# A nanobody against a thioredoxin domain: reading the interface

A phenylalanine on a surface loop marks this site on the target, a thioredoxin domain-containing protein from Cytophagales. Every structure and binding change described here comes from computer prediction, not experiment.

Target sequence: MQNRVLYFTSPGCSVCKVLKPKVKSLVEARYPNLEWREINIAEEREIAAQYSVFTVPVLIIELEGKEYVRLIRAFSLDEVQEKTDRIYSLLFEN

Starting nanobody, numbered sequentially rather than by an antibody scheme: QVQLQESGGGLVQAGESLRLSCAASGGTFRILDMGWFRQAPGKEREFVASIDVDDGRTYAMDFVKGRFTISRDNSKNTLYLQMNSLKPEDTAVYYCAAIAKDLYSRYGSAKEYWGQGTQVTVSS

The two are predicted to dock like this:
């Protein structure tokens, strides 16, 4: 079972392009045990549907195959950090 | 806080049409997106179509293109799904979904709201 940050985007999403490097940097620096996975909803339609994602950007955090965080459209790095810190410490008590 | 109520489902014969409606109501909110999903017995829920409320851009799965049309009436805050040339494979519970943000919330992230679903059954 995977521990992942899923970042949903599309080619026409300018906000997604601006936000991606900031969130990816945060995740790589602060949450090294989470794999970063970018999903283009225009190309990976079945995966987007499986996660019920029909807008972008969306950030989902999966721990051991279960979803714990879902942030939709207009979220900040502070929200990402606050929500992720809470669940990350429970699994990776470092 | 946002409530979604679907209507317009029922039993129809193959080749017929149905129009689903979804009325959005509740407190002070801004709807950003609305969409339709469906779930057939024994299958996972699947995305059908959505509309961006601000720019009107629509996004639909290939399996419904040419048969289903998503639209929205801004004056009534109501989402529609016009379903033409219905097939038995379209039999499912159809769910309305909305992405909405509380106008007075200090948090940036929107929330997902779901209706209870409306049954569409297509007989041959």
């Amino acid at each position: 079972m995977q521990n992942r940050v899923l970042y949903f985007t599309s080619p026409g999403c300018s906000v997604c392009k601006v936000l991606k490097p900031k969130v990816k940097s945060l995740v790589e620096a602060r949450y090294p045990n989470l794999e970063w996975r970018e999903i283009n909803i225009a190309e990976e339609r079945e995966i987007a549907a499986q996660y019920s994602v029909f807008t972008v950007p969306v950030l989902i955090i999966e721990l051991e195959g279960k979803e714990y965080v879902r942030l939709i459209r207009a979220f900040s790095l502070d929200e990402v950090q606050e929500k992720t810190d809470r669940i990350y410490s429970l699994l990776f008590e470092n | 806080q946002v409530q979604l109520q679907e209507s317009g489902g029922g039993l129809v014969q193959a080749g017929e049409s149905l129009r689903l409606s979804c009325a959005a109501s509740g407190g002070t909110f801004r709807i950003l997106d609305m969409g339709w999903f469906r779930q057939a017995p024994g299958k996972e829920r699947e995305f059908v179509a959505s509309i961006d409320v601000d720019d009107g851009r629509t996004y639909a799965m290939d399996f419904v293109k040419g048969r289903f049309t998503i639209s929205r009436d801004n004056s009534k805050n109501t989402l529609y799904l016009q379903m033409n040339s219905l097939k038995p494979e379209d039999t499912a519970v159809y769910y309305c979904a909305a992405i909405a943000k509380d106008l007075y919330s200090r948090y940036g992230s929107a929330k997902e709201y779901w209706g209870q679903g409306t049954q569409v059954t297509v007989s041959s």

That phenylalanine is the target's F54, and the nanobody meets it with framework and CDR residues. Mutations are always in the binder, and each mutant is built on and compared with the incumbent, the best design so far.

## Around the target's R73 and E79

In CDR2, D52 forms a salt bridge with the target's R73. In CDR3, S109 rests on the target's L71 and hydrogen-bonds with I72, A74 and E79. Does D52→L/S109→D gain or lose predicted affinity?

It loses affinity, and no reliable pose emerges. An aspartate near the target's E79 may be repelled, but either mutation could be responsible.

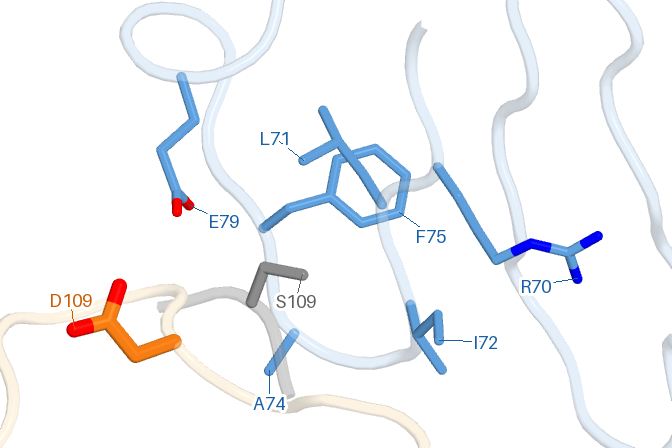
S109→D, overlaid on the earlier pose, near the target's L71, I72, A74 and E79, with the old side chain gray, the new one orange and target residues blue. The close-ups each come from a single predicted structure, whose polar contacts are dashed; only those that persist from model to model count as bonds in the text.

G35 in CDR1 grazes the target's F54, while Y107 in CDR3 lies against E79. Is G35→M/Y107→K likely to strengthen binding?

No, it is predicted to weaken it, leaving the pose uncertain. Lysine might seem to suit a glutamate, but losing the ring or crowding F54 with methionine may outweigh that attraction.

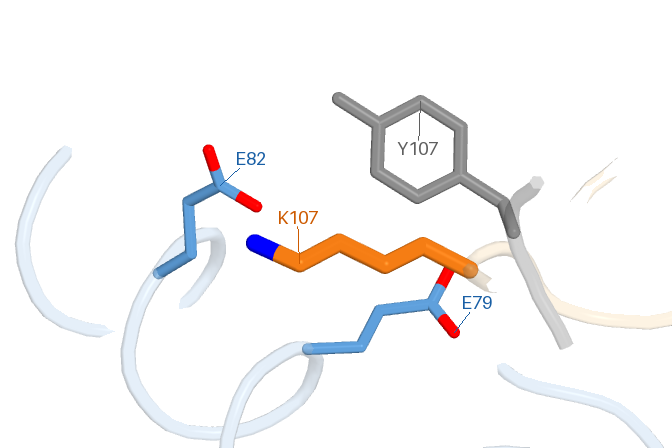
Y107→K beside the target's E79 and E82.

D52→N swaps the acid paired with the target's R73 for a neutral amide of similar shape. Is this mutant predicted to bind worse than the incumbent?

No, far better, and it becomes the incumbent. N52 only brushes R73, and the binder's Y59 now leans on the target's R45. These contacts hardly explain so large a gain. Perhaps the binder's D33, which also pairs with R73, makes another acid nearby a burden.

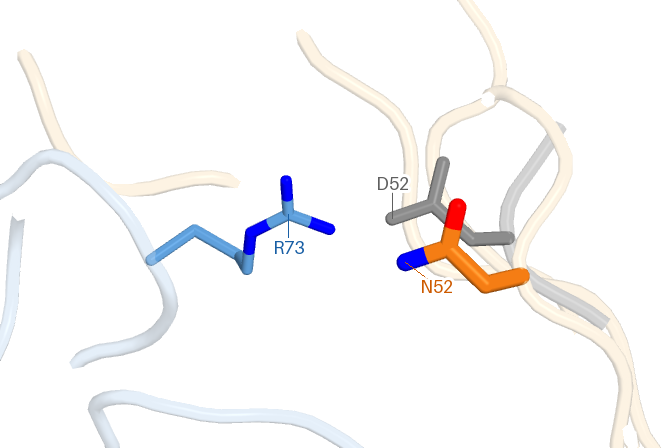
D52→N beside the target's R73.

## CDR3 along the target's I72 and A74

S109→G/E112→L alters the serine lying on the target's L71, I72 and E79, along with a CDR3 glutamate that bridges to R70 and touches I72. Which way does predicted binding move?

Upward, and both mutations are carried forward. G109 bonds backbone to backbone with the target's A74, while L112 makes only light contacts. The binder's W114 gains contact with the target's S52, and A110 stops packing against I72. Glycine may let the loop settle closer, though the credit cannot be divided.

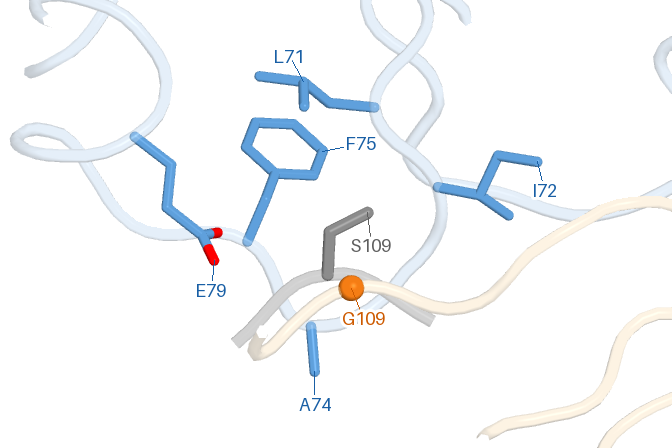
S109→G near the target's L71, I72, A74 and E79.

Suppose G109→L is introduced at the glycine bonded to the target's A74. Is binding predicted to drop?

Yes, sharply, with no dependable pose. Leucine probably finds no room where the backbones meet, or cannot adopt glycine's conformation.

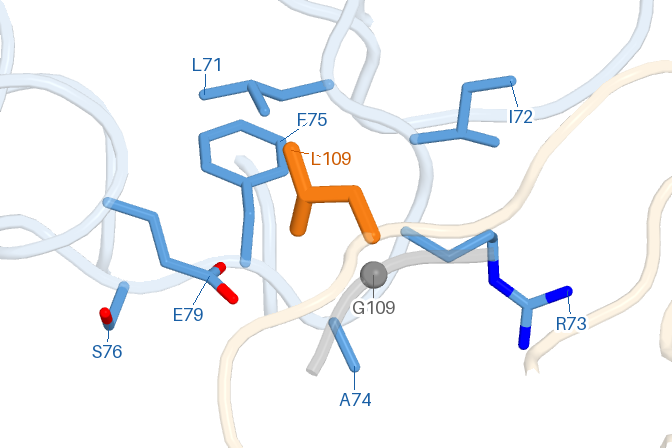
G109→L, overlaid on the earlier pose, near the target's I72, A74 and E79.

Next along CDR3, A110 shares a backbone hydrogen bond with the target's I72, which K111 just reaches. Does A110→G/K111→Y gain or lose modelled affinity?

It loses a great deal, and its placement becomes uncertain. A bulky ring or a looser backbone could disturb the pairing; this mutant cannot tell us which.

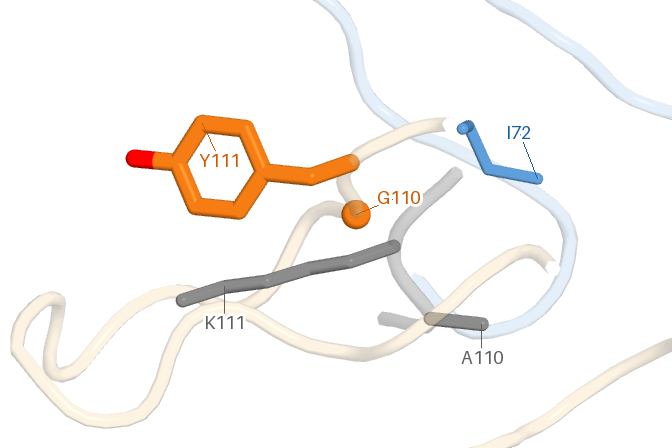
A110→G/K111→Y beside the target's I72.

Y59 in CDR2 rests on the target's R45, and G109 bonds with A74. Is Y59→V/G109→R likely to strengthen binding?

No, the prediction is much weaker binding and an unresolved pose. Arginine could in principle reach the target's E79, but the earlier leucine suggests that position 109 cannot take bulk.

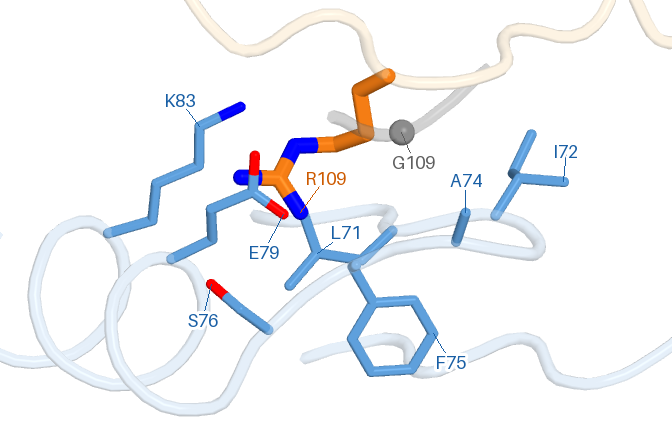
G109→R, overlaid on the earlier pose, near the target's I72, A74, E79 and K83.

## The target's F54 and the loops around it

M34 in CDR1 has slight contact with the target's F54, as K111 does with I72. Is M34→E/K111→W predicted to bind worse than the incumbent?

Yes, far worse, without a trustworthy pose. Position 34 usually faces a nanobody's core, where charge is costly, and an aromatic at 111 again accompanies a loss. Either could be the cause.

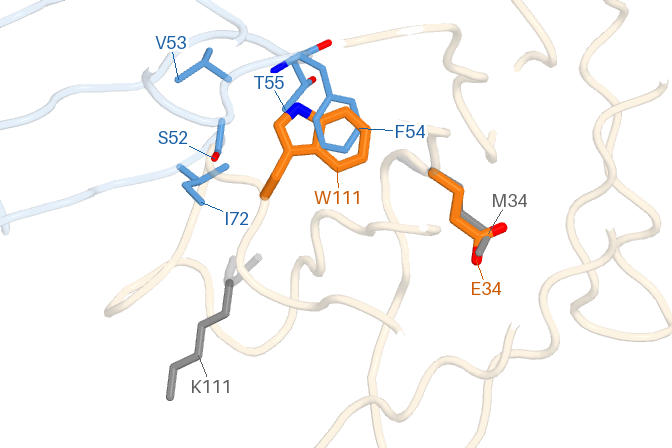
M34→E/K111→W, overlaid on the earlier pose, near the target's F54, T55 and I72.

In CDR3, I99 sits against the target's F54, T55 and I72, while G108 skims A74 and E79. Which way does I99→S/G108→L move predicted binding?

Steeply downward. S99 keeps only faint contacts, and Y59 stops packing against the target's R45. L108 does settle on the target's A74, A110 on I72 and L112 on F54, but these apparently cannot compensate. Losing isoleucine's hydrophobic bulk is a plausible cause, though leucine may contribute.

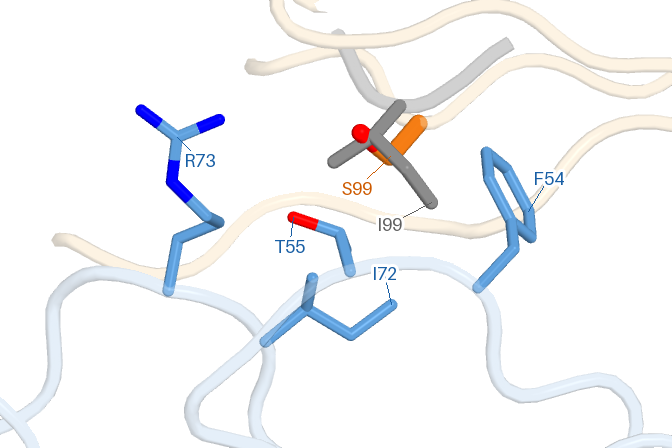
I99→S near the target's F54, T55, I72 and R73.

D102 in CDR3 has no lasting target contact, and A110 bonds with the target's I72. With D102→R/A110→G, is binding predicted to drop?

No, it is predicted to rise, and this mutant becomes the incumbent. G110 keeps the backbone bond, R102 makes no lasting contact, and the binder's framework E44 now meets the target's Q50. The contacts do not clearly explain the gain. Since glycine is tolerated here, K111→Y becomes the likelier cause of the earlier loss.

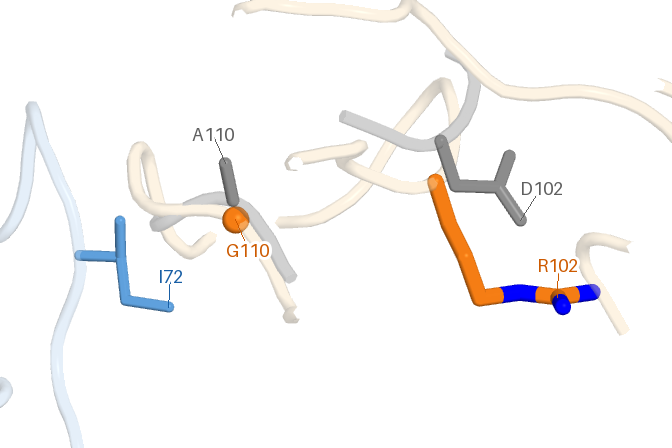
D102→R/A110→G, with the target's I72.

D33 in CDR1 touches the target's F54, hydrogen-bonds to T55 and forms a salt bridge with R73. The binder's D54, in CDR2, only grazes R73. Does D33→G/D54→W gain or lose predicted affinity?

It loses heavily, and the nanobody docks differently. G33 merely brushes the target's A49 and F54, while W54 finds no regular partner. D33 probably anchored the earlier pose, although the tryptophan may also matter.

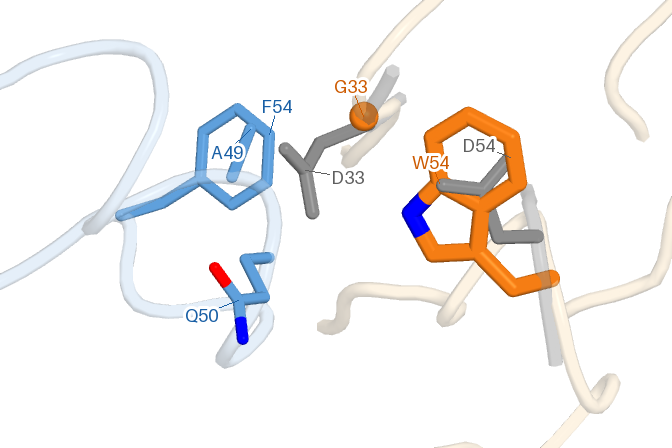
D33→G/D54→W, with the old binder laid onto the new pose, near the target's A49, Q50 and F54.

F29 in CDR1 makes no sustained contact with the target. Is F29→Y likely to strengthen binding?

No, it is predicted to be about neutral, so the incumbent stays. Y29 also lies outside the interface, which probably explains the result. The binder's Y107 picks up the target's K83, while E44 lets go of Q50.

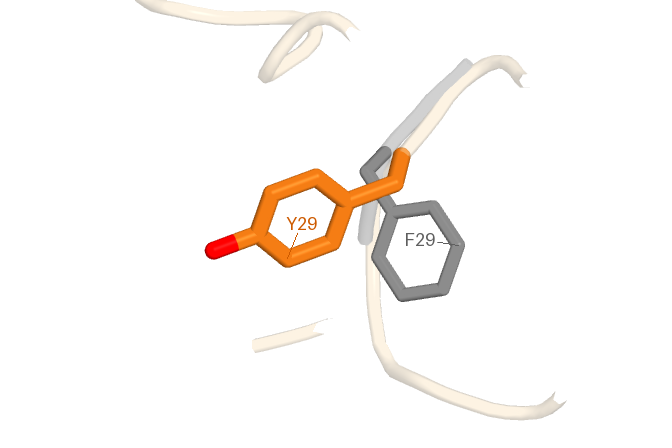
F29→Y, with no target residue near enough to draw.

S50 in CDR2 lies against the target's F54. Is S50→L predicted to bind worse than the incumbent?

Yes, far worse, with no convincing pose. Leucine suits an aromatic neighbor chemically, but here it probably takes space the ring needs.

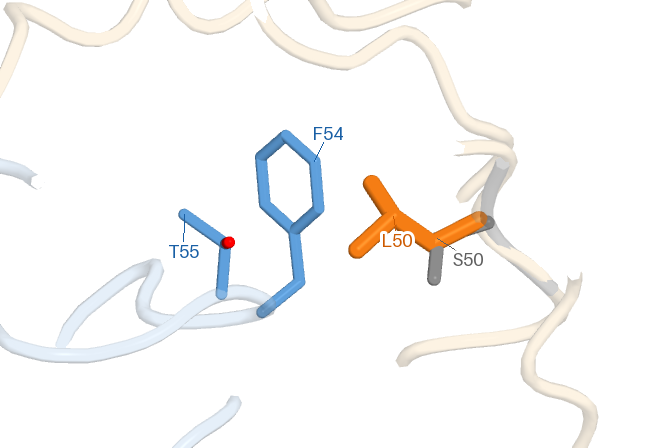
S50→L, overlaid on the earlier pose, beside the target's F54 and T55.

## Contacts from the target's R45 to E79

G108 lightly touches the target's A74 and E79, and L112 skirts S52, F54, R70 and I72. Which way does G108→Y/L112→V move predicted binding?

Far downward, and the pose becomes doubtful. Tyrosine may strain the run of CDR3 glycines, though valine's part is not isolated.

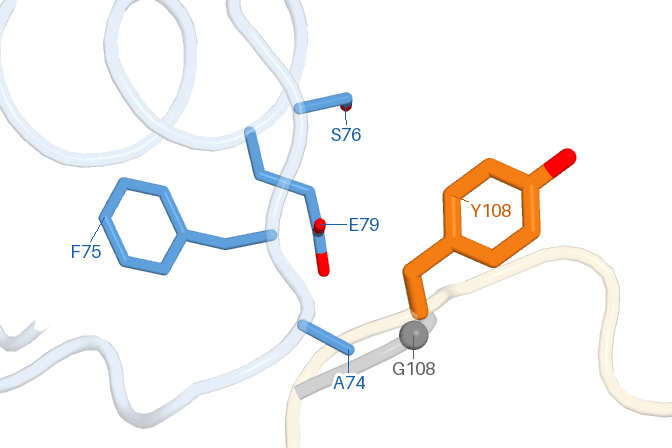
G108→Y near the target's A74, F75, S76 and E79.

Suppose D33→E/G108→S is introduced, changing the acid that meets the target's F54, T55 and R73 and the glycine beside A74 and E79. Is binding predicted to drop?

Yes, greatly, with no secure placement. Glutamate keeps the charge but may overshoot its partners. Alternatively, position 108 may need glycine, since every replacement there accompanies a loss.

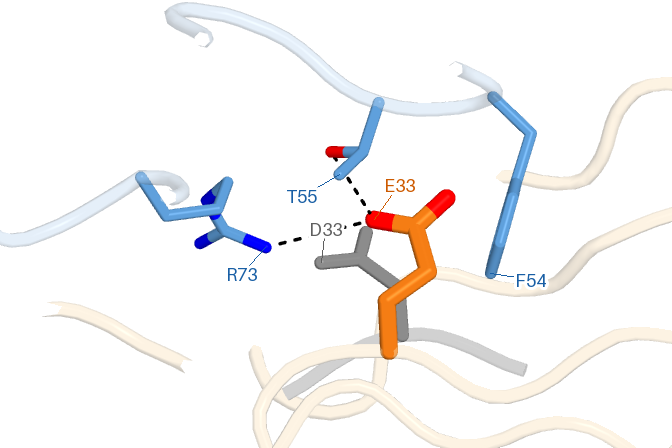
D33→E near the target's F54, T55 and R73.

Y59 both leans on and hydrogen-bonds to the target's R45. Does Y59→S gain or lose predicted affinity?

Neither; it stays about level, and the incumbent is kept. S59 retains a hydrogen bond to R45, so the ring seems dispensable. That also points toward G109→R as the cause of the loss with Y59→V/G109→R.

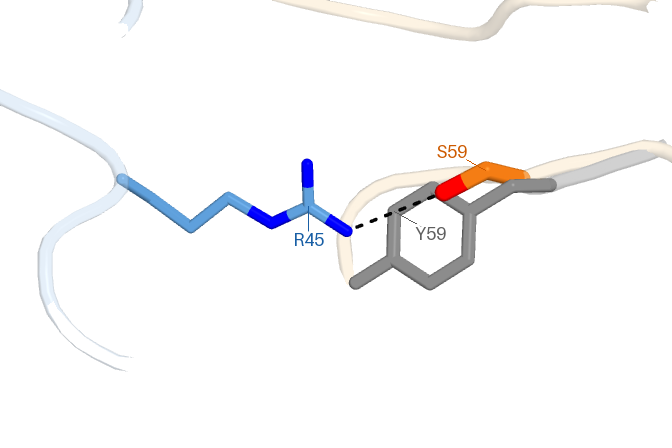
Y59→S beside the target's R45.

## What the target wants

The best design carries D52→N, D102→R, S109→G, A110→G and E112→L. It has a confidently modelled interface and is predicted to bind far better than the start.

Final sequence: QVQLQESGGGLVQAGESLRLSCAASGGTFRILDMGWFRQAPGKEREFVASINVDDGRTYAMDFVKGRFTISRDNSKNTLYLQMNSLKPEDTAVYYCAAIAKRLYSRYGGGKLYWGQGTQVTVSS

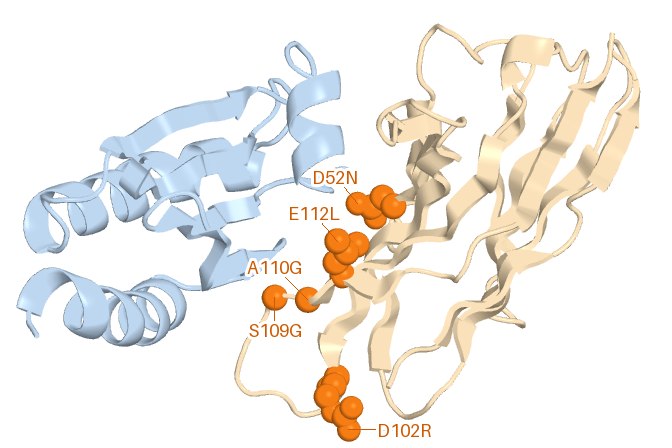
The final complex, with the target pale blue, the binder pale orange and side chains that differ from the start as orange spheres.

The predictions favor enclosing the target's F54 with the binder's hydrophobic F37, F47, A97 and I99, while keeping position 50 small. They favor a short acid at binder position 33, facing the target's T55 and R73, and neutral asparagine over aspartate at 52.

In CDR3, they favor glycines at 109 and 110, whose backbones pair with the target's A74 and I72, and keeping Y107 against E79 and E82. At binder position 59, tyrosine and serine serve about equally as hydrogen-bond partners for the target's R45.

The clearest thing to avoid is bulk at binder positions 50 and 109. Replacing G108, shrinking I99, charging position 34 or putting an aromatic at 111 also looks unfavorable, though that evidence comes only from paired mutations.